The target was a bacterial GDSL-type esterase/lipase family protein.

Target sequence: MIVLQGINDMIHDPRTKDPALFAAGYREFVARLHAKGIKVIGATITPIKGWSGYDEQLETTRQGINEFVRTSGVFDAVVDFDKAIQDPADPLKIKPEFDAGDHLHPSDAGNAALAAAVDLGTL

Starting nanobody, numbered sequentially rather than by an antibody scheme: QVQLQESGGGLVQAGGSLRLSCAASGSIADALFLTWYRQAPGKQREWVATMFRNGGTTYASSVEGRFTLSRDNAKNTVYLQMNSLKPEDTAVYYCNLDVRRDEYWGQGTQVTVSS

Folding the sequences together gives this model.
């Protein structure tokens, strides 16, 4: 079983990247793993507001990819990492205790919260 | 099955404007991605812009600030407003609708921008 989150692909040169092509990559990757008998959990992309590379088009892409993850039916299961570590006061940000300090990477507590979200999703 | 029909292409002088339409034969409300591509002769197809299901839009850097997506769900139509057109915008423009595992393409509409 593999958890797939696309945050690194999204943030690498996002202004030239076709969002539909990004989703096609997920479909191809899942198909390859299924051919090997491996189940895939799709994870939503965690909040990024406040990150030094943040812009509004990147946030728009994140929301669109997260809708794809939640609703497409491509994955064997879905885990909502975005919801698991978002700040209730500003859901576009990682909750402060879950933030490594750069508004992108989870802290140790943040990674524990993500791991817990996976465990609940597999019940 | 959804069929897509582009319209609104034509010949326009540099600096001019065109509005492309993509009319769908069925609902576009459930589309995860509504995308315009373009292809000039001898070049690979190029991504232009995407509208997401929630109405958010993203644009290729070559068109950002000049092109604007919109849609009318009641008419099942997506629009691409193209302003400040340049000769390098000359291409056949294709509308694409992506619904889960199904992908639908229009036949394309020619845009020609003269200097």
């Amino acid at each position: 079983m593999i958890v797939l989150q696309g945050i690194n692909d999204m943030i690498h040169d996002p202004r030239t990247k076709d969002p539909a092509l990004f989703a096609a990559g997920y479909r191809e990757f899942v198909a390859r793993l299924h051919a090997k008998g491996i189940k895939v959990i799709g994870a939503t992309i965690t909040p990024i507001k406040g990150w030094s590379g943040y812009d509004e088009q990147l946030e728009t892409t994140r929301q669109g990819i997260n809708e794809f993850v939640r609703t497409s039916g491509v994955f064997d299961a879905v885990v909502d990492f975005d919801k698991a570590i978002q700040d209730p006061a500003d859901p576009l940000k990682i909750k402060p205790e879950f933030d490594a300090g750069d508004h992108l990477h989870p802290s140790d507590a943040g990674n524990a919260a993500l791991a817990a979200a996976v465990d609940l999703g597999t019940l | 099955q959804v069929q897509l029909q582009e319209s609104g292409g034509g010949l326009v002088q540099a600096g001019g404007s065109l509005r492309l339409s993509c009319a769908a034969s069925g609902s576009i409300a459930d589309a995860l991605f509504l995308t315009w591509y373009r292809q000039a002769p001898g070049k690979q197809r190029e991504w232009v812009a995407t509208m997401f299901r929630n109405g958010g839009t993203t644009y290729a850097s070559s068109v950002e600030g000049r092109f604007t997506l919109s849609r009318d769900n009641a008419k099942n139509t997506v629009y691409l407003q193209m302003n400040s057109l340049k000769p390098e915008d000359t291409a056949v423009y294709y509308c694409n609708l992506d619904v889960r595992r199904d992908e639908y393409w229009g036949q394309g509409t020619q845009v020609t921008v003269s200097s």

All the structures and outcomes described here were predicted by computation, and none was measured.

The first trial changed the binder's Arg53 to Asn, in CDR2, and it scored level with the starting design. Arginine had rested against the target's Glu67 and formed a salt bridge with it, whereas asparagine only grazed that residue. The salt bridge apparently contributed little, and the starting design remained the current lead.

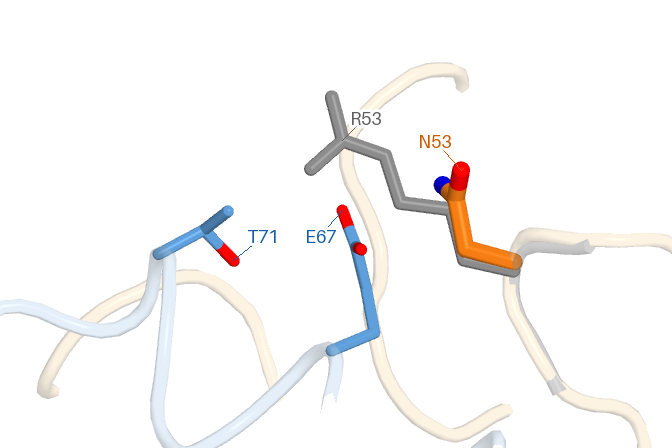
Arg53 to Asn, with the old side chain in gray, the new one in orange, and target residues Glu67 and Thr71 in blue. Only one of the repeated predictions is pictured each time, with dashes for its possible hydrogen bonds; the description keeps to bonds found in a majority of the models.

Trial 2 combined Phe52 to Ile with Gly56 to Arg, both in CDR2. The pair scored above the current lead and was carried forward. Isoleucine kept phenylalanine's contacts with target Thr60 and Gly64, but exchanged Pro19 and Thr61 for Gln63. Where glycine had hardly reached Thr60, arginine packed against it and hydrogen-bonded to it, while engaging target Glu56 through a salt bridge and a hydrogen bond to its backbone. These polar links may explain the gain, although this trial could not separate the two mutations.

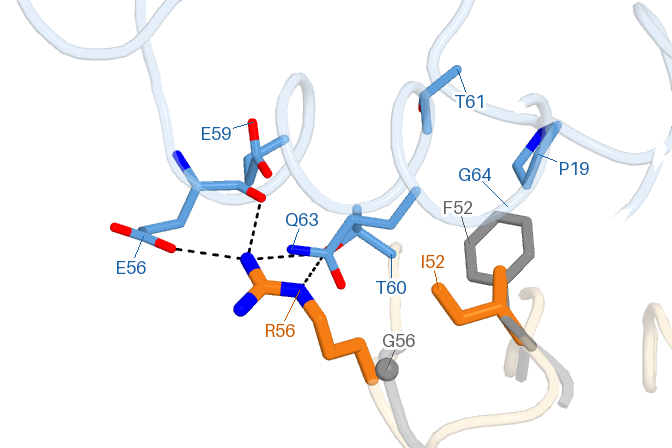
Phe52 to Ile and Gly56 to Arg, with target residues including Pro19, Glu56, Thr60, Gln63 and Gly64.

In trial 3, Phe33 to Val in CDR1 scored far below the current lead. The ring had spanned the target's Pro19, Ala20, Ala23, Gly64 and Phe68, but valine reached only Pro19 and Ala20. Although still hydrophobic, it was probably too short to bridge the two helices carrying those residues.

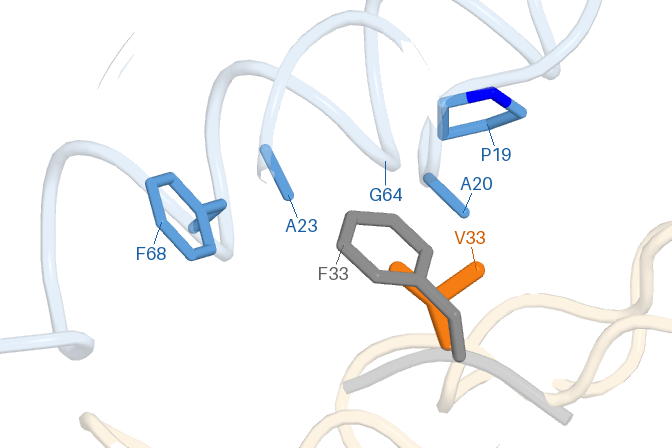
Phe33 to Val, beside target Pro19, Ala20, Ala23, Gly64 and Phe68.

Leu32 to Ile in CDR1 and Arg53 to Tyr came together in trial 4, which scored above the current lead and replaced it. Isoleucine retained leucine's packing against target Glu67 and Phe68 and added Ser72. Tyrosine lay against Glu67 without the salt bridge, again suggesting that the charge was dispensable. In CDR3, the backbones of Arg101 and Asp102 gained hydrogen bonds to target Ser72 and Arg27, respectively. Neither mutation was tried alone, so the credit belonged to the pair.

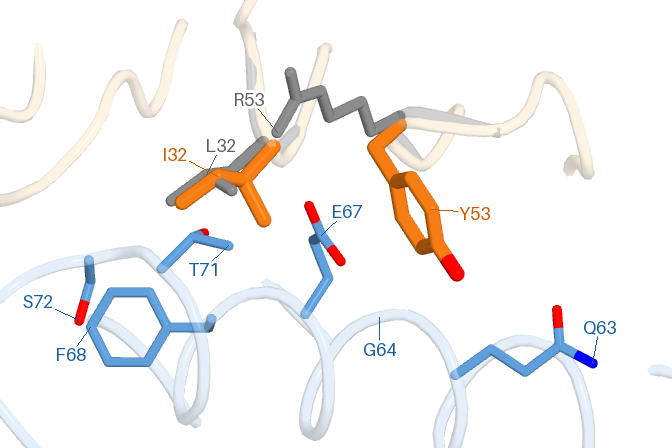
Leu32 to Ile and Arg53 to Tyr, near target Gln63, Glu67, Phe68 and Ser72.

Trial 5 changed Asp98 to Leu in CDR3 and scored above the current lead, so the leucine was kept. Aspartate's salt bridge with target Arg27 gave way to packing against Phe68, a target ring already contacted by the binder's Ile32 and Phe33. Extending this hydrophobic cluster was plausibly worth more than the charge pair, which must compete with water. Nearby, binder Phe33 traded target Ala20 and Ala23 for Phe22, and framework Tyr37 gained a hydrogen bond to the Ala20 backbone.

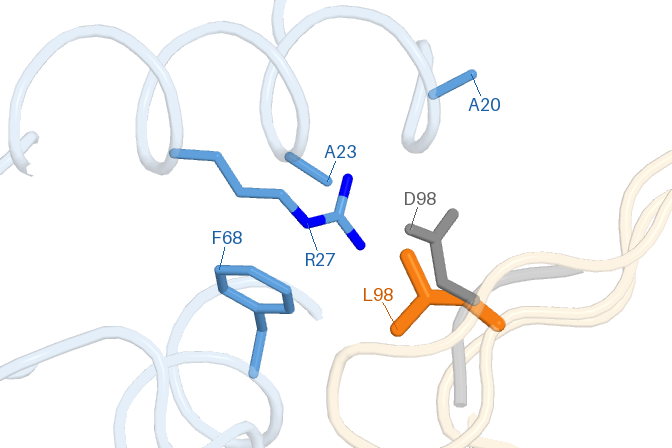
Asp98 to Leu, with target Ala20, Ala23, Arg27 and Phe68.

Thr58 to Ser in CDR2, the sixth trial, scored about the same as the current lead and was not adopted. Both side chains sat against target Gln57 and Thr60, so threonine's extra methyl group seemed unimportant.

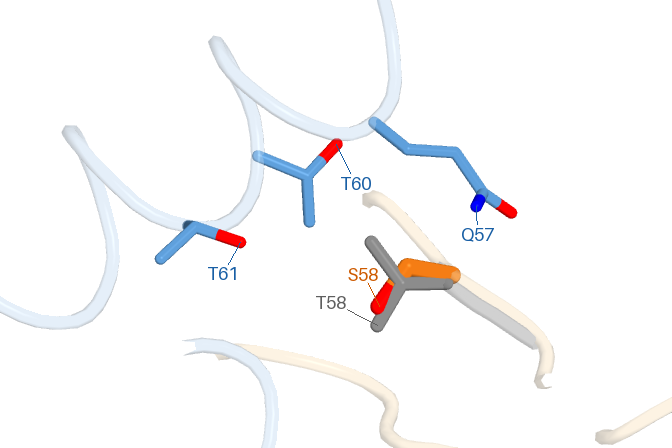
Thr58 to Ser, beside target Gln57, Thr60 and Thr61.

Trial 7 made two CDR1 mutations, Phe33 to Ile and Thr35 to Phe, and scored far below the current lead. Isoleucine held on to target Pro19 and Gly64 but lost the aromatic Phe22 and Phe68. The new ring at 35 packed against Pro19 and Ala20, where threonine had only brushed Pro19, while binder Tyr37, Trp47 and Thr50 each lost some contact in that area. The missing ring at 33, crowding from position 35, or both could have been responsible.

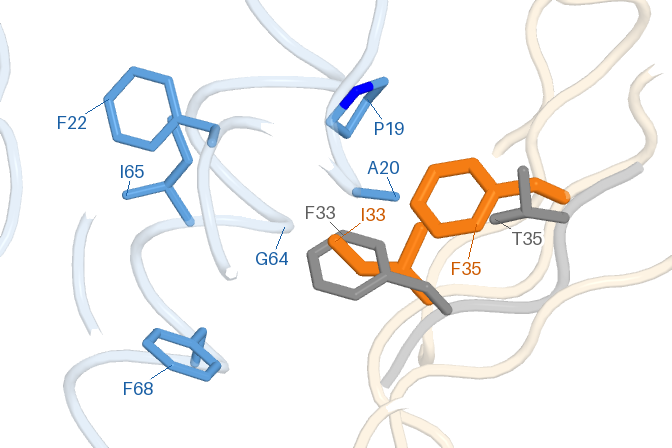
Phe33 to Ile and Thr35 to Phe, near target Pro19, Ala20, Phe22, Gly64 and Phe68.

With Phe33 to Tyr and Thr58 to Ser, trial 8 scored on a par with the current lead, which stayed in place. Tyrosine preserved the packing against target Pro19, Phe22 and Gly64, lost Phe68, and added hydrogen bonds to the backbones of Gly64 and Ile65. Serine kept threonine's contacts and had been neutral alone, so tyrosine appeared to be an acceptable substitute.

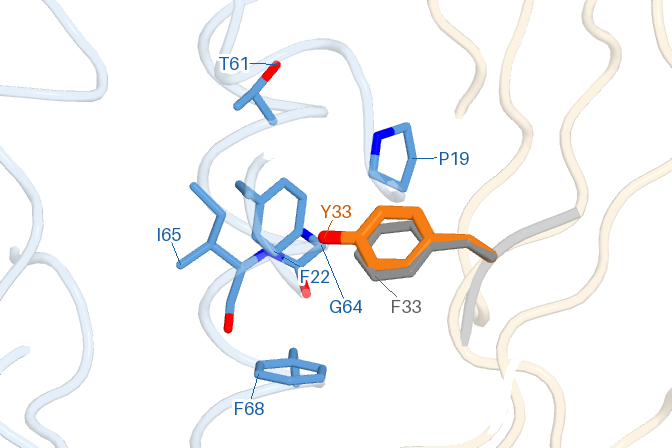
Phe33 to Tyr, among target Pro19, Phe22, Gly64, Ile65 and Phe68.

Trial 9 paired Phe33 to Trp with Tyr53 to Arg, and the result scored below the current lead. Tryptophan still touched target Pro19, Gly64 and Phe68, but met Ala23 instead of Phe22. Arginine restored the Glu67 salt bridge while giving up the contact that tyrosine by then made with Gln63. Either a poorer fit of the larger ring or the loss of tyrosine's packing might account for the drop.

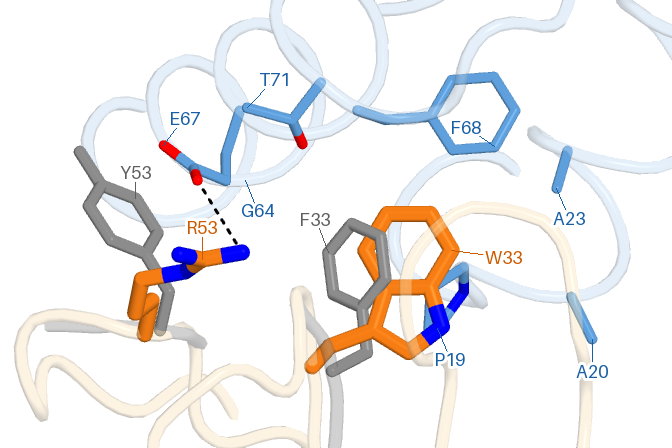
Phe33 to Trp and Tyr53 to Arg, near target Pro19, Ala23, Gly64, Glu67 and Phe68.

Asn54 to His in CDR2 and Arg101 to Asn in CDR3 made up trial 10, which scored far below the current lead. Histidine kept the hydrogen bond to target Gln63. Position 101 lost its hydrogen bonds with target Arg27 and the Gly73 backbone, and instead leaned against Arg27 and Val74. Binder Tyr37 also lost contacts with target Asp18 and Ala20. The disturbance was more visible at 101 than at 54, but neither mutation could be blamed alone.

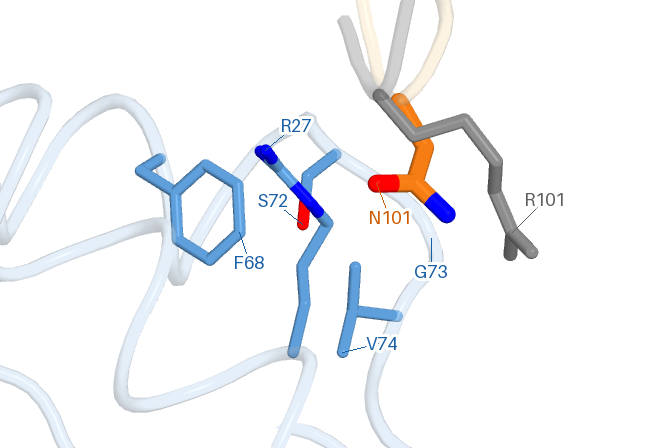
Arg101 to Asn, with target Arg27, Phe68, Ser72, Gly73 and Val74.

In trial 11, Asn54 to Gly scored below the current lead. The hydrogen bond to target Gln63 disappeared, and glycine made no lasting contact in its place. Binder Tyr37 also let go of target Asp18. The asparagine's bond was probably useful, though glycine may also have made the loop too flexible.

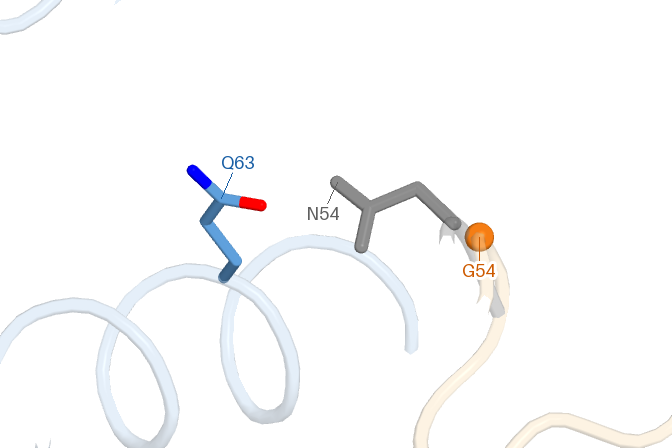
Asn54 to Gly, beside target Gln63.

Changing Thr50 to Lys in CDR2, in trial 12, gave a design that scored far below the current lead. Lysine kept the contact with target Pro19 and added hydrogen bonds to Thr61 and the Lys17 backbone. However, binder Arg56 lost its hydrogen bonds to target Glu56 and Thr60, and framework Trp47 came away from Lys17. Accommodating a long, charged side chain here seemed to cost more than its new bonds returned.

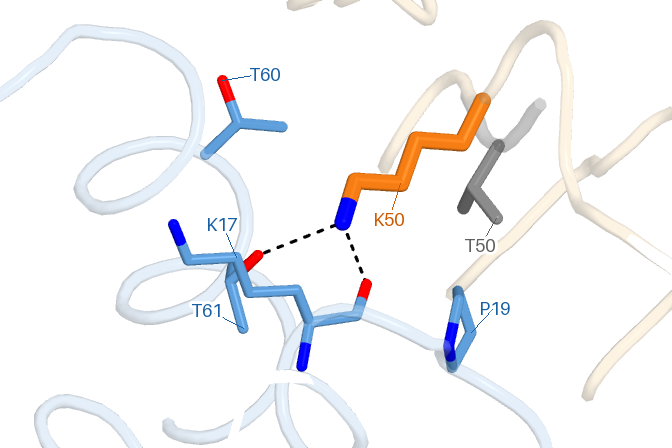
Thr50 to Lys, with target Lys17, Pro19, Thr60 and Thr61.

Trial 13 reverted the binder's Arg56 to Gly and scored below the current lead. The salt bridge to target Glu56 and the hydrogen bonds to its backbone and to Thr60 vanished, leaving only a glancing contact with Thr60. This isolated one mutation from trial 2 and indicated that the arginine helped in its own right.

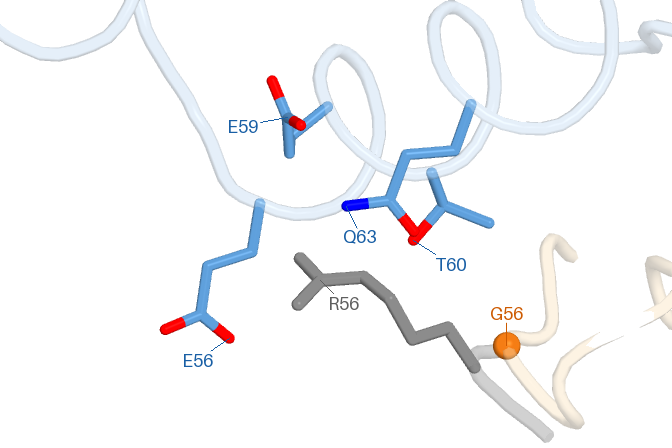
Arg56 to Gly, near target Glu56, Glu59, Thr60 and Gln63.

Arg56 to Glu, in trial 14, scored below the current lead. Glutamate still hydrogen-bonded to target Thr60 but lost both links to the target's Glu56. A negative side chain would be expected to suit that acidic neighbor poorly, and the Thr60 bond alone was apparently insufficient.

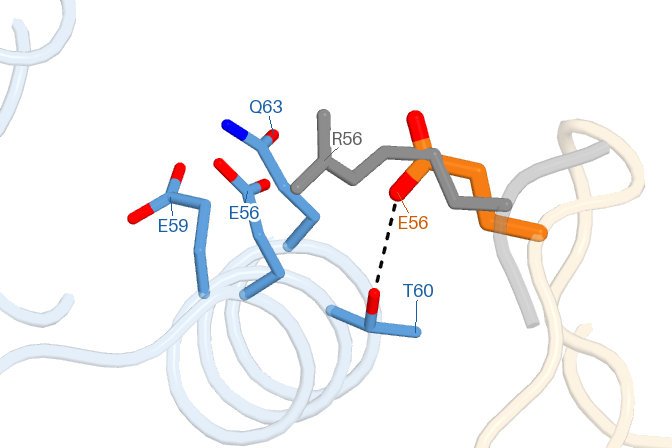
Arg56 to Glu, with target Glu56, Glu59, Thr60 and Gln63.

Trial 15 joined Tyr53 to Ser with Arg56 to Tyr. It scored far below the current lead. Serine scarcely reached target Glu67, where tyrosine had covered both Gln63 and Glu67, and the new ring at 56 merely skimmed Thr60 and Gln63, reproducing none of arginine's bonds. Weakening both CDR2 contact sites at once may explain the size of the fall.

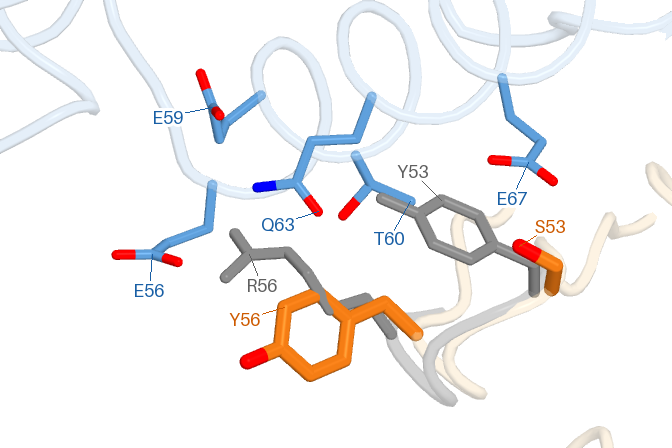
Tyr53 to Ser and Arg56 to Tyr, near target Glu56, Thr60, Gln63 and Glu67.

Carrying Ile52 to Thr and Arg56 to Ser, the design in trial 16 scored far below the current lead. Threonine kept target Gly64 but lost Thr60 and Gln63, while serine touched Thr60 without arginine's hydrogen bonds or salt bridge. The fall exceeded that from either single replacement of Arg56, suggesting that Ile52's packing also mattered, although neither of these mutations was tried alone.

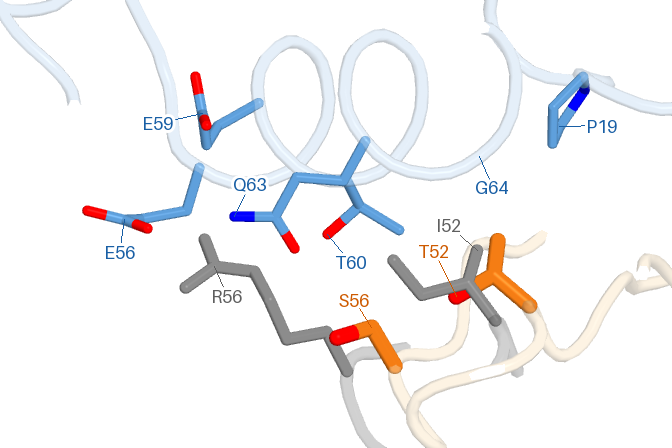
Ile52 to Thr and Arg56 to Ser, near target Glu56, Thr60, Gln63 and Gly64.

The best design overall came from trial 5. It carried Leu32 to Ile, Phe52 to Ile, Arg53 to Tyr, Gly56 to Arg and Asp98 to Leu, scored far above the starting nanobody, and had a confidently predicted interface.

Final sequence: QVQLQESGGGLVQAGGSLRLSCAASGSIADAIFLTWYRQAPGKQREWVATMIYNGRTTYASSVEGRFTLSRDNAKNTVYLQMNSLKPEDTAVYYCNLLVRRDEYWGQGTQVTVSS

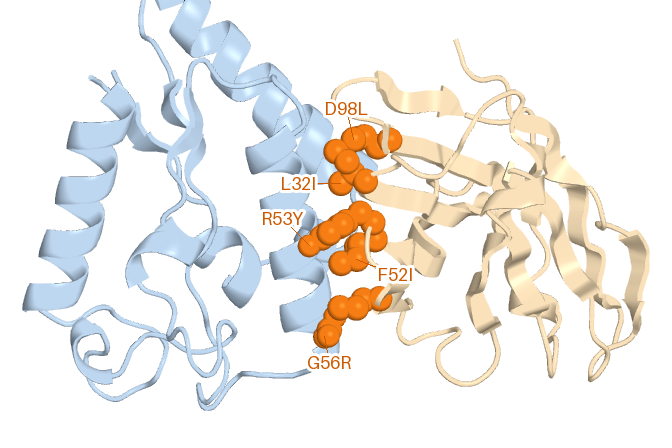
The whole final complex, with the target in pale blue, the binder in pale orange, and side chains that differ from the start as orange spheres.

The predictions favored a binder with a hydrophobic cluster around target Phe68 and a polar anchor at target Glu56 and Thr60. The cluster used Ile32, Leu98 and a phenylalanine at 33 that reached across to target Pro19 and Phe22, with tyrosine tolerated in its place. The anchor was best served by the long, positive Arg56. Between them, binder Ile52 and Tyr53 packed along the target helix and Asn54 hydrogen-bonded to its Gln63. Framework Tyr37 and Trp47 and CDR3 Arg101 supplied further contacts, though their separate contributions went untested, and position 58 accepted threonine or serine.

The predictions disfavored small aliphatic residues at binder position 33, lysine at 50, glycine at 54, and every design that gave up Arg56. Salt bridges to target Glu67 and Arg27 appeared dispensable, so a charge pair was worth judging by the packing and hydrogen bonds that came with it.